# Fitting an antibody to CbiG

This site on the cobalamin biosynthesis protein CbiG, from Lutibaculum baratangense, poses a mixed chemical problem. Acidic side chains, hydrophobic patches and exposed backbone lie close together, and an antibody Fv must complement them all at once.

Target sequence: MTPMPEDRLIVAAGFGMRREVGTSELVALFNSALAQSGLERDAISCFATLTDRTALPAFRAAVIHFGAATRIVTRGEMARVKHRIVTHSPEVERLYGVGSVAEAVALIAAGSDSQILLPRIVSPAATCALAAPPA

Starting design: VH: QVQLQESGGGLVNLGGSMTLSCVASGFSFRYDVMSWVRQTPEKTLELVAAISPGGKSAYYPDTLKGRVTISRDNAKKTLYLQMSSLNFEDTALYYCARIWFAANDEPYWGQGTTVTVSS VL: DIELTQSPPSLPVSLGDQVSISCRSSQSLKYEYGDNNLHWYLQKPGQSPKLVIYKVSNRASGVPDRFSGSGSGTDFTLKISRVAAEDLGLYFCSQGLSLTTTFGSGTKLEIK

The two are predicted to dock like this:
Amino acid sequence: MTPMPEDRLIVAAGFGMRREVGTSELVALFNSALAQSGLERDAISCFATLTDRTALPAFRAAVIHFGAATRIVTRGEMARVKHRIVTHSPEVERLYGVGSVAEAVALIAAGSDSQILLPRIVSPAATCALAAPPA
Amino acid sequence: QVQLQESGGGLVNLGGSMTLSCVASGFSFRYDVMSWVRQTPEKTLELVAAISPGGKSAYYPDTLKGRVTISRDNAKKTLYLQMSSLNFEDTALYYCARIWFAANDEPYWGQGTTVTVSS
Amino acid sequence: DIELTQSPPSLPVSLGDQVSISCRSSQSLKYEYGDNNLHWYLQKPGQSPKLVIYKVSNRASGVPDRFSGSGSGTDFTLKISRVAAEDLGLYFCSQGLSLTTTFGSGTKLEIK
Repeated sequence: MTPMPEDRLIVAAGFGMRREVGTSELVALFNSALAQSGLERDAISCFATLTDRTALPAFRAAVIHFGAATRIVTRGEMARVKHRIVTHSPEVERLYGVGSVAEAVALIAAGSDSQILLPRIVSPAATCALAAPPA
Repeated sequence: QVQLQESGGGLVNLGGSMTLSCVASGFSFRYDVMSWVRQTPEKTLELVAAISPGGKSAYYPDTLKGRVTISRDNAKKTLYLQMSSLNFEDTALYYCARIWFAANDEPYWGQGTTVTVSS
Repeated sequence: DIELTQSPPSLPVSLGDQVSISCRSSQSLKYEYGDNNLHWYLQKPGQSPKLVIYKVSNRASGVPDRFSGSGSGTDFTLKISRVAAEDLGLYFCSQGLSLTTTFGSGTKLEIK
């Protein structure tokens, strides 16, 4: 039986990461994001992160592990969604100009009118959030 | 404003079947886990079924598996519950609900539709 | 599979009292890389449940600051510092993950 294409979800996963993050941590963090949102893996169309984090070995390995497309987001792009962030970390805002990197990159990857589906969740060295275009 | 409107309840004979419907408006619907929750005459809340946003996965309590089916039509923003082999313990107020917390949005419960199983 | 046990099942009060309602989980709700997804609802007579506290300690929109929630792991508490008439009704805790949701046994807050 062939799946119905009209029911595919288009959700972006956004990641904020310290440089020391490990692959197993990112895998566990994303699986937790799926569990907390109730989404299956195939609803997630891409993994997004900042330009200077895309080459991290752990991120590349997680992308391969999940077979994910990637979306590279610049700091300039993040500024455009500052007003749509729901989680506000003062330290992150001081460093990056937005309250949450994970939320910002997810919103950018999901499009100009996108909305947060899952506010950021946190692991020791990473954060993850989910966003989607309006229905 | 979010709205959830249940229908399809009523009086049903022991061993019978029925289908409940819930029409949603005011939110994305297709991105949300949707649930049926019932409240017994003793006021106990019980999950009856839940379904993933894409409709590919469903959860049923063990006591209800085999006689309850949840489904959704995202184009119509409609949630369904099919029940068969009804017994007296199925008498309850059935709520359509978005009770899954994926964002800072509040959960939403409909007003409920009453199912009464009689002999 | 997770059971939530509330106590007490009935809590008679006078208006202005400070009260606490307990919810205990059969398993830890503290899981890898996530919040404790423990929530509190109030159901007034003839109404559907309404969210009061989400994720242990966060007040829902419009909920007054006399409501607070606390706890971690298996033991959770809802506190009302000055009970008002609009606070009377049936309280449920709930938890959910991966399509599952369970509800506590309920606590009826009522006038003595």

Numbering runs sequentially along VH, VL and the target. All structures and outcomes here are computed, and none is measured in a lab.

## Trial 1: VH S28→Y and Y31→F

What happens with a larger residue at 28 and no hydroxyl at 31?

Prediction: The design ranks far lower and has no reliable pose. In the baseline, VH S28 grazes target Q115 and A135, while VH Y31 rests against target L9, L117, A132 and A135 and hydrogen-bonds to the P133 backbone. Phenylalanine cannot make that bond, and Y28 may crowd its neighbours, so either edit could be responsible.

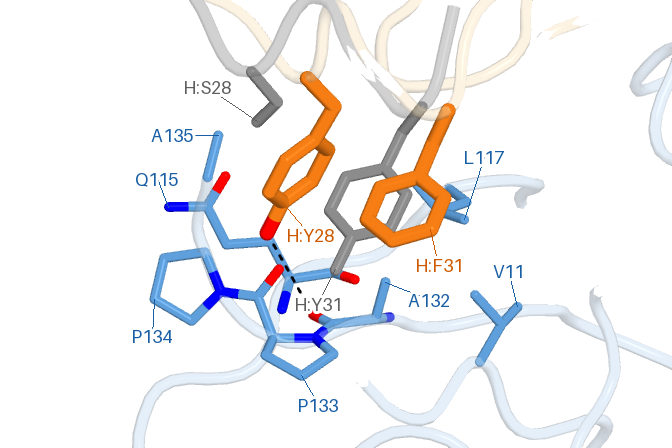
VH S28→Y and Y31→F near target L117, P133 and A135, with old side chains gray, new ones orange and target residues blue. These views use one predicted model apiece and draw its polar contacts as dashes; the text follows the consensus of the predictions, so the two can differ.

## Trial 2: VL E32→R

How does a charge reversal in CDR-L1 fare?

Prediction: It ranks far below the baseline, with no dependable placement. VL E32 hydrogen-bonds to target S32 through its backbone, which arginine could also do, so that contact does not explain the drop.

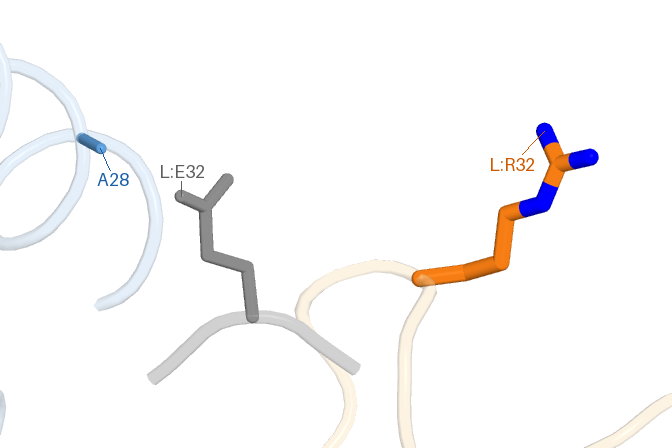
VL E32→R near target A28, with the variant overlaid on the earlier pose.

## Trial 3: VH A103→N

What does an amide do in CDR-H3?

Prediction: This edit ranks higher and joins the baseline. VH A103 makes a backbone-to-backbone hydrogen bond with target L117. Asparagine instead bonds its side chain to the target I116 backbone and leans on L117, while VH Y31 gains contact with target Q115. A short amide plausibly suits the exposed backbone of this strand.

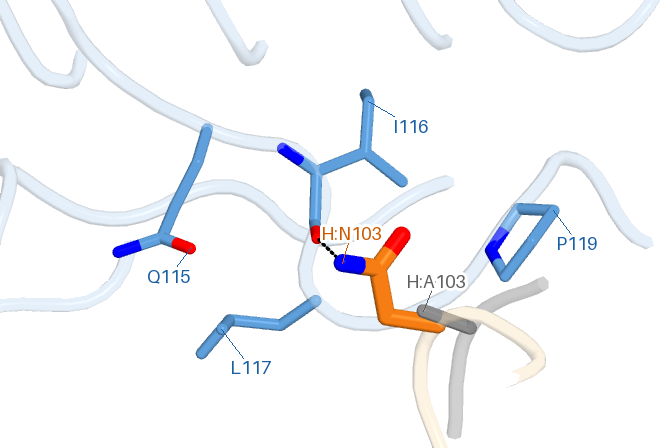
VH A103→N beside target Q115, I116 and L117.

## Trial 4: VH S28→V and VL L97→K

What if one position becomes hydrophobic and another charged?

Prediction: The pair ranks much lower. VH V28 sits more firmly on target A135 than serine does, but VL K97 gives up leucine's packing against target A35 and Q36. Hydrogen bonds from VH R30 to target R8 and from VL Y33 to target S32 also disappear. Lysine may be a poor substitute on this helix, though neither edit is tested alone.

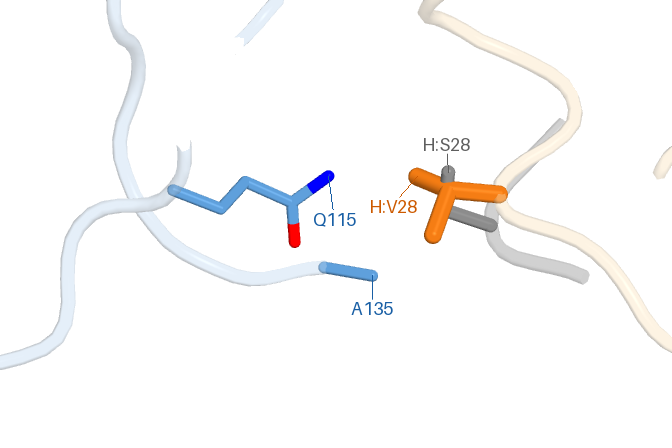
VH S28→V near target Q115 and A135.

## Trial 5: VH S57→E

How does an acid fare beside target E40?

Prediction: The rank is about level, and the baseline stays. VH S57 bonds to target E40 through both backbone and side chain, whereas glutamate only lies against it. The backbones of VH G54 and G55 take up hydrogen bonds to E40, which may compensate.

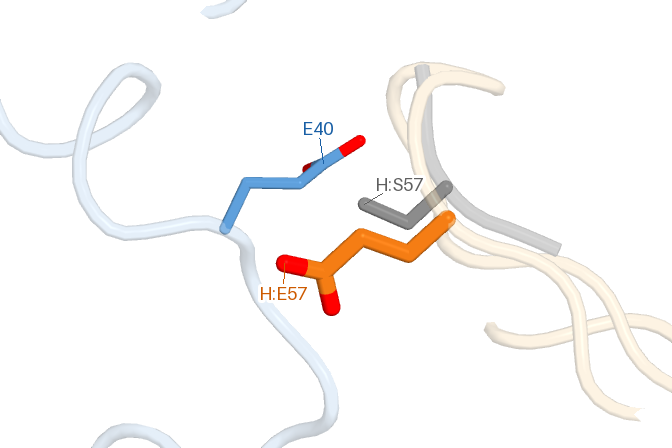
VH S57→E beside target E40.

## Trial 6: VH Y31→N and S52→R

What follows from shrinking one side chain and lengthening another?

Prediction: A far lower rank follows, without a trustworthy pose. Asparagine lacks the ring that VH Y31 spreads over target L9, Q115, L117, A132 and A135. Arginine could in principle pair with target E40, but may not fit where the small VH S52 hydrogen-bonds to it. The two effects cannot be separated.

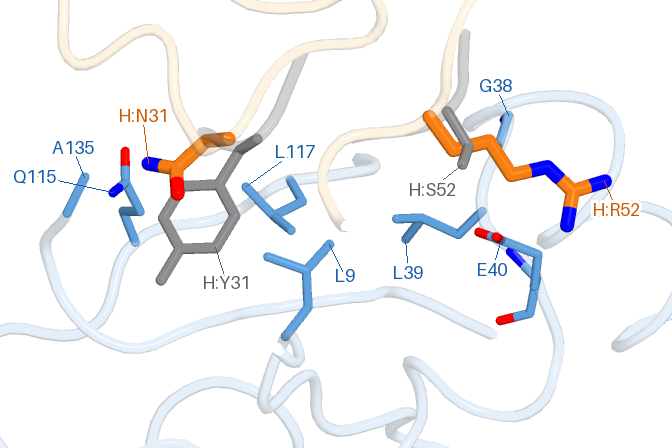
VH Y31→N and S52→R near target L9, E40 and L117, with the variant overlaid on the earlier pose.

## Trial 7: VH A102→G and VL G34→T

What comes of removing a side chain in CDR-H3 and adding one in CDR-L1?

Prediction: The design ranks higher, and both edits carry forward. VH A102 brushes target S37 and L117, and glycine brushes only L117. VL G34 hardly reaches target S32 and Q36, but threonine hydrogen-bonds to both and packs against Q36. Its hydroxyl looks well matched to this polar helix face, although the gain belongs to the pair.

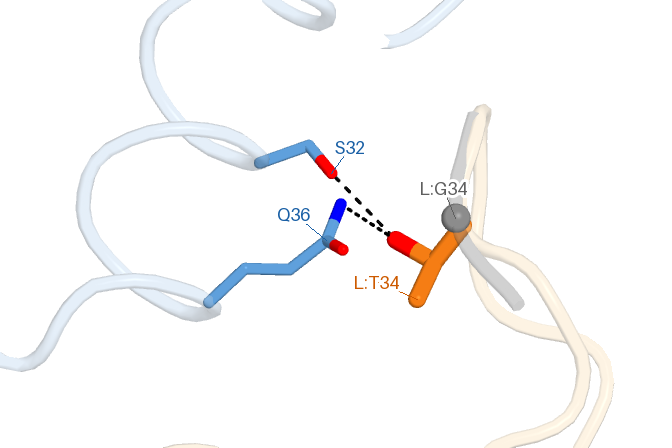
VL G34→T beside target S32 and Q36.

## Trial 8: VH W100→N and VL T34→Q

How do two amides fare around target Q36?

Prediction: They rank about the same, so neither is kept. VH N100 loses most of tryptophan's contact with target Q36. VL Q34 still bonds to target S32 and rests on Q36, but no longer bonds to the latter. A new backbone-to-backbone bond between VH G102 and target Q36 may offset these losses.

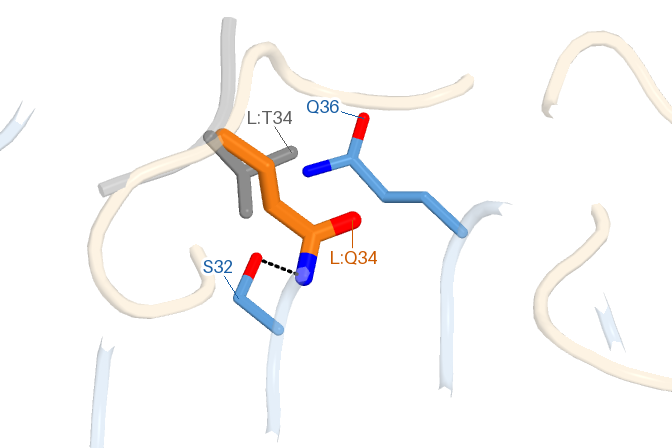
VL T34→Q beside target S32 and Q36.

## Trial 9: VH S57→I and VL Y33→F

What happens when two hydroxyl-bearing residues become hydrophobic?

Prediction: The result ranks lower. VH I57 touches target E40 without serine's hydrogen bonds. VL F33 keeps tyrosine's contacts with target A28, L29 and S123, but trades E25 and P124 for S32 and V122, and its backbone bond moves from S32 to Q36. VL T34 also loses its bond to target S32. Trial 5 tolerates losing the VH S57 bonds, which hints at the shifted ring or isoleucine's shape as the cause.

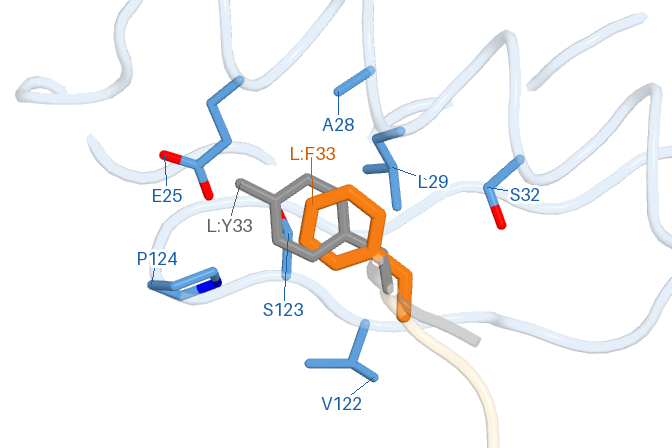
VL Y33→F among target E25, A28, L29, V122 and P124.

## Trial 10: VL D35→P

What does proline do at the margin of the interface?

Prediction: It ranks higher and enters the baseline. VL D35 has no lasting target contact, and proline only skims target Q36, so contacts explain little. Proline may steady CDR-L1, or removing a negative charge may help against an acidic target.

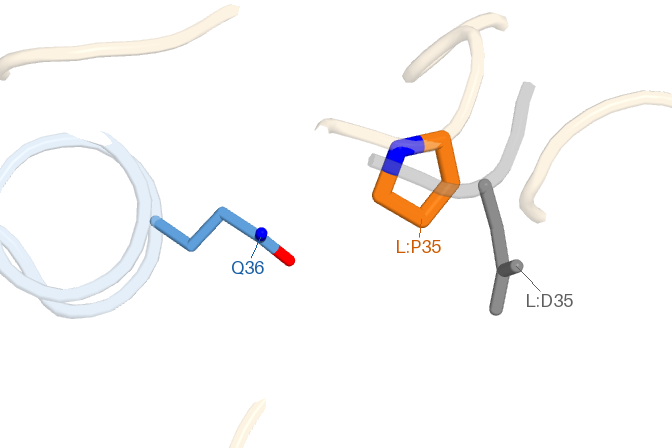
VL D35→P near target Q36.

## Trial 11: VH G54→K

How does lysine fare near an acidic loop?

Prediction: The variant ranks far lower. In the baseline, VH G54 makes a backbone-to-backbone bond with target D7. Lysine loses it and lies against target L9, while VH R30 loses its salt bridge to D7. The close approach may depend on glycine's small size or flexibility.

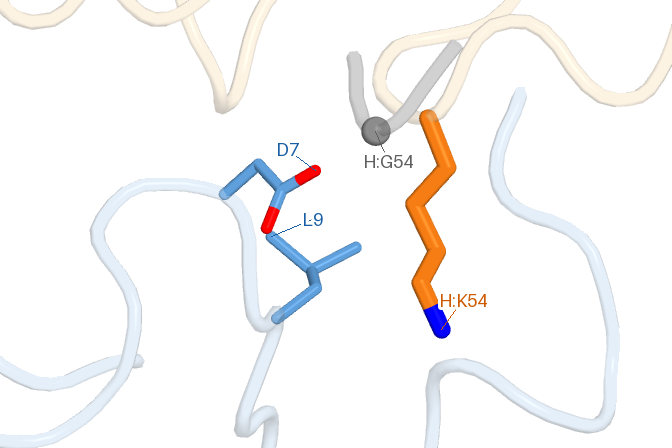
VH G54→K near target D7 and L9.

## Trial 12: VH R30→Q

What changes with a neutral side chain at 30?

Prediction: The design ranks much lower. VH R30 forms a salt bridge with target D7, bonds to the R8 backbone and packs against L9 and A135. Glutamine retains only glancing contact with the last two, and VH K56, D73 and W100 also lose contacts. Arginine's charge and reach probably anchor this loop of the target.

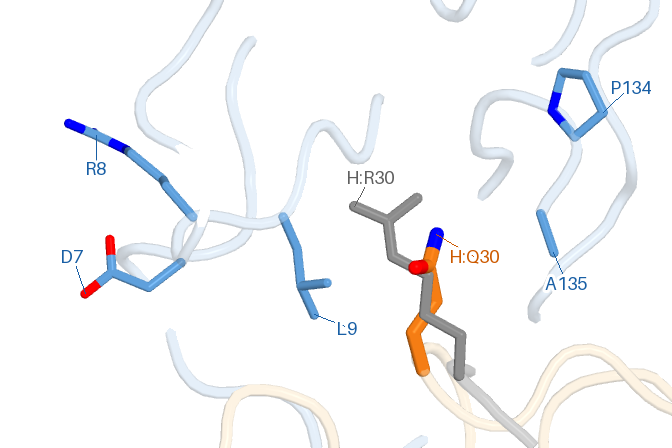
VH R30→Q near target D7, R8, L9 and A135.

## Trial 13: VH S52→I and VL P35→E

What do a branched residue in CDR-H2 and an acid in CDR-L1 produce?

Prediction: Together they rank far lower, leaving the pose uncertain. Isoleucine cannot make the side-chain bond from VH S52 to target E40. Glutamate replaces VL P35, which lightly touches target Q36, and restores the charge removed in trial 10. Either could contribute.

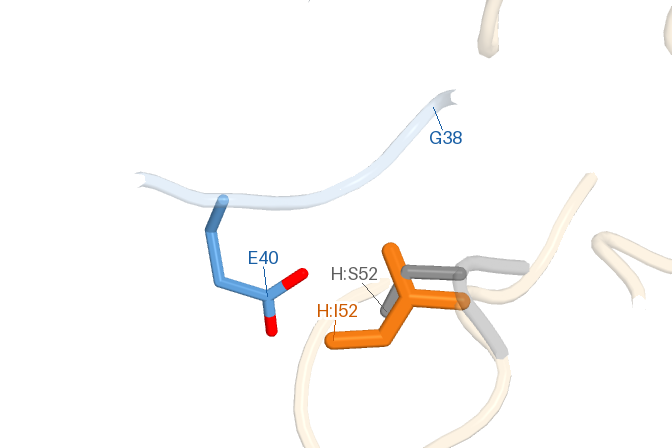
VH S52→I near target G38 and E40, with the variant overlaid on the earlier pose.

## Trial 14: VH P53→S

How does serine compare with proline in CDR-H2?

Prediction: Serine ranks far lower. VH P53 sits against target L39, whereas serine only grazes G38 and L39. The salt bridge from VH R30 to target D7 is lost too. Proline likely supplies both a hydrophobic surface and a loop shape that supports nearby contacts.

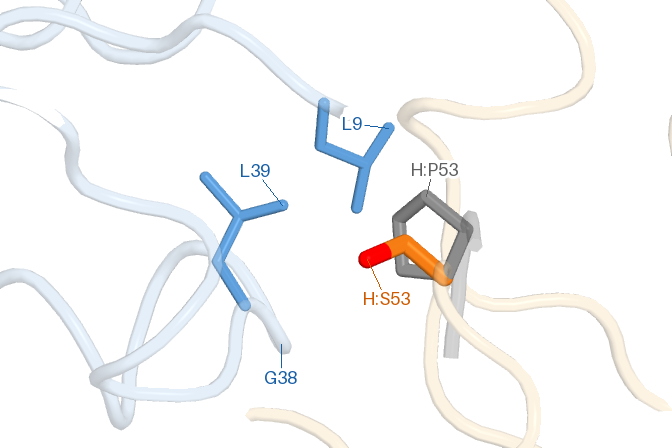
VH P53→S near target L9, G38 and L39.

## The resulting design

The best design is the baseline from trial 10, carrying VH A102→G and A103→N with VL G34→T and D35→P. It ranks far higher than the start, and its interface is predicted with confidence.

Final design: VH: QVQLQESGGGLVNLGGSMTLSCVASGFSFRYDVMSWVRQTPEKTLELVAAISPGGKSAYYPDTLKGRVTISRDNAKKTLYLQMSSLNFEDTALYYCARIWFGNNDEPYWGQGTTVTVSS VL: DIELTQSPPSLPVSLGDQVSISCRSSQSLKYEYTPNNLHWYLQKPGQSPKLVIYKVSNRASGVPDRFSGSGSGTDFTLKISRVAAEDLGLYFCSQGLSLTTTFGSGTKLEIK

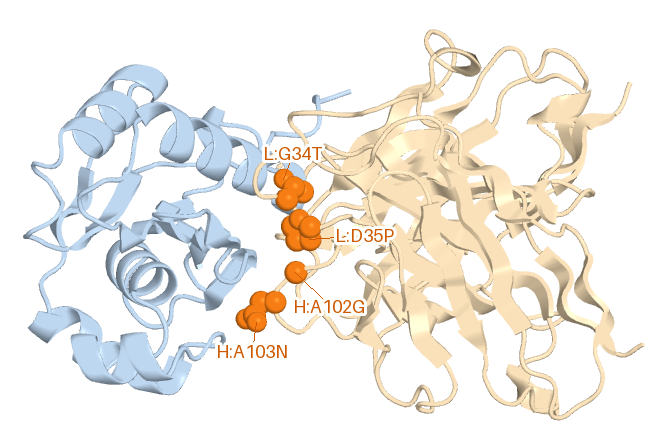
The whole final complex, with the target pale blue, the binder pale orange and side chains that differ from the start as orange spheres.

## What this target wants

At target D7, L9 and L39, the predictions favor a long positive side chain at VH 30, proline at VH 53 and glycine at VH 54. Along target I116 and L117, they favor a short amide at VH 103. On the helix bearing target S32 and Q36, they favor a hydrogen-bonding side chain at VL 34, supported by VL P35. Threonine at 34 is tested together with VH G102.

Paired edits give less certain support for keeping tyrosines at VH 31 and VL 33, a small polar residue at VH 52 facing target E40, and leucine at VL 97. VH 57 tolerates glutamate, and VH 100 tolerates asparagine alongside VL Q34.

The predictions argue against arginine at VL 32, lysine at VH 54, glutamine at VH 30 and serine at VH 53. Although the site is acidic, every trial that adds a lysine or arginine ranks far lower, so opposite charge alone is a poor guide.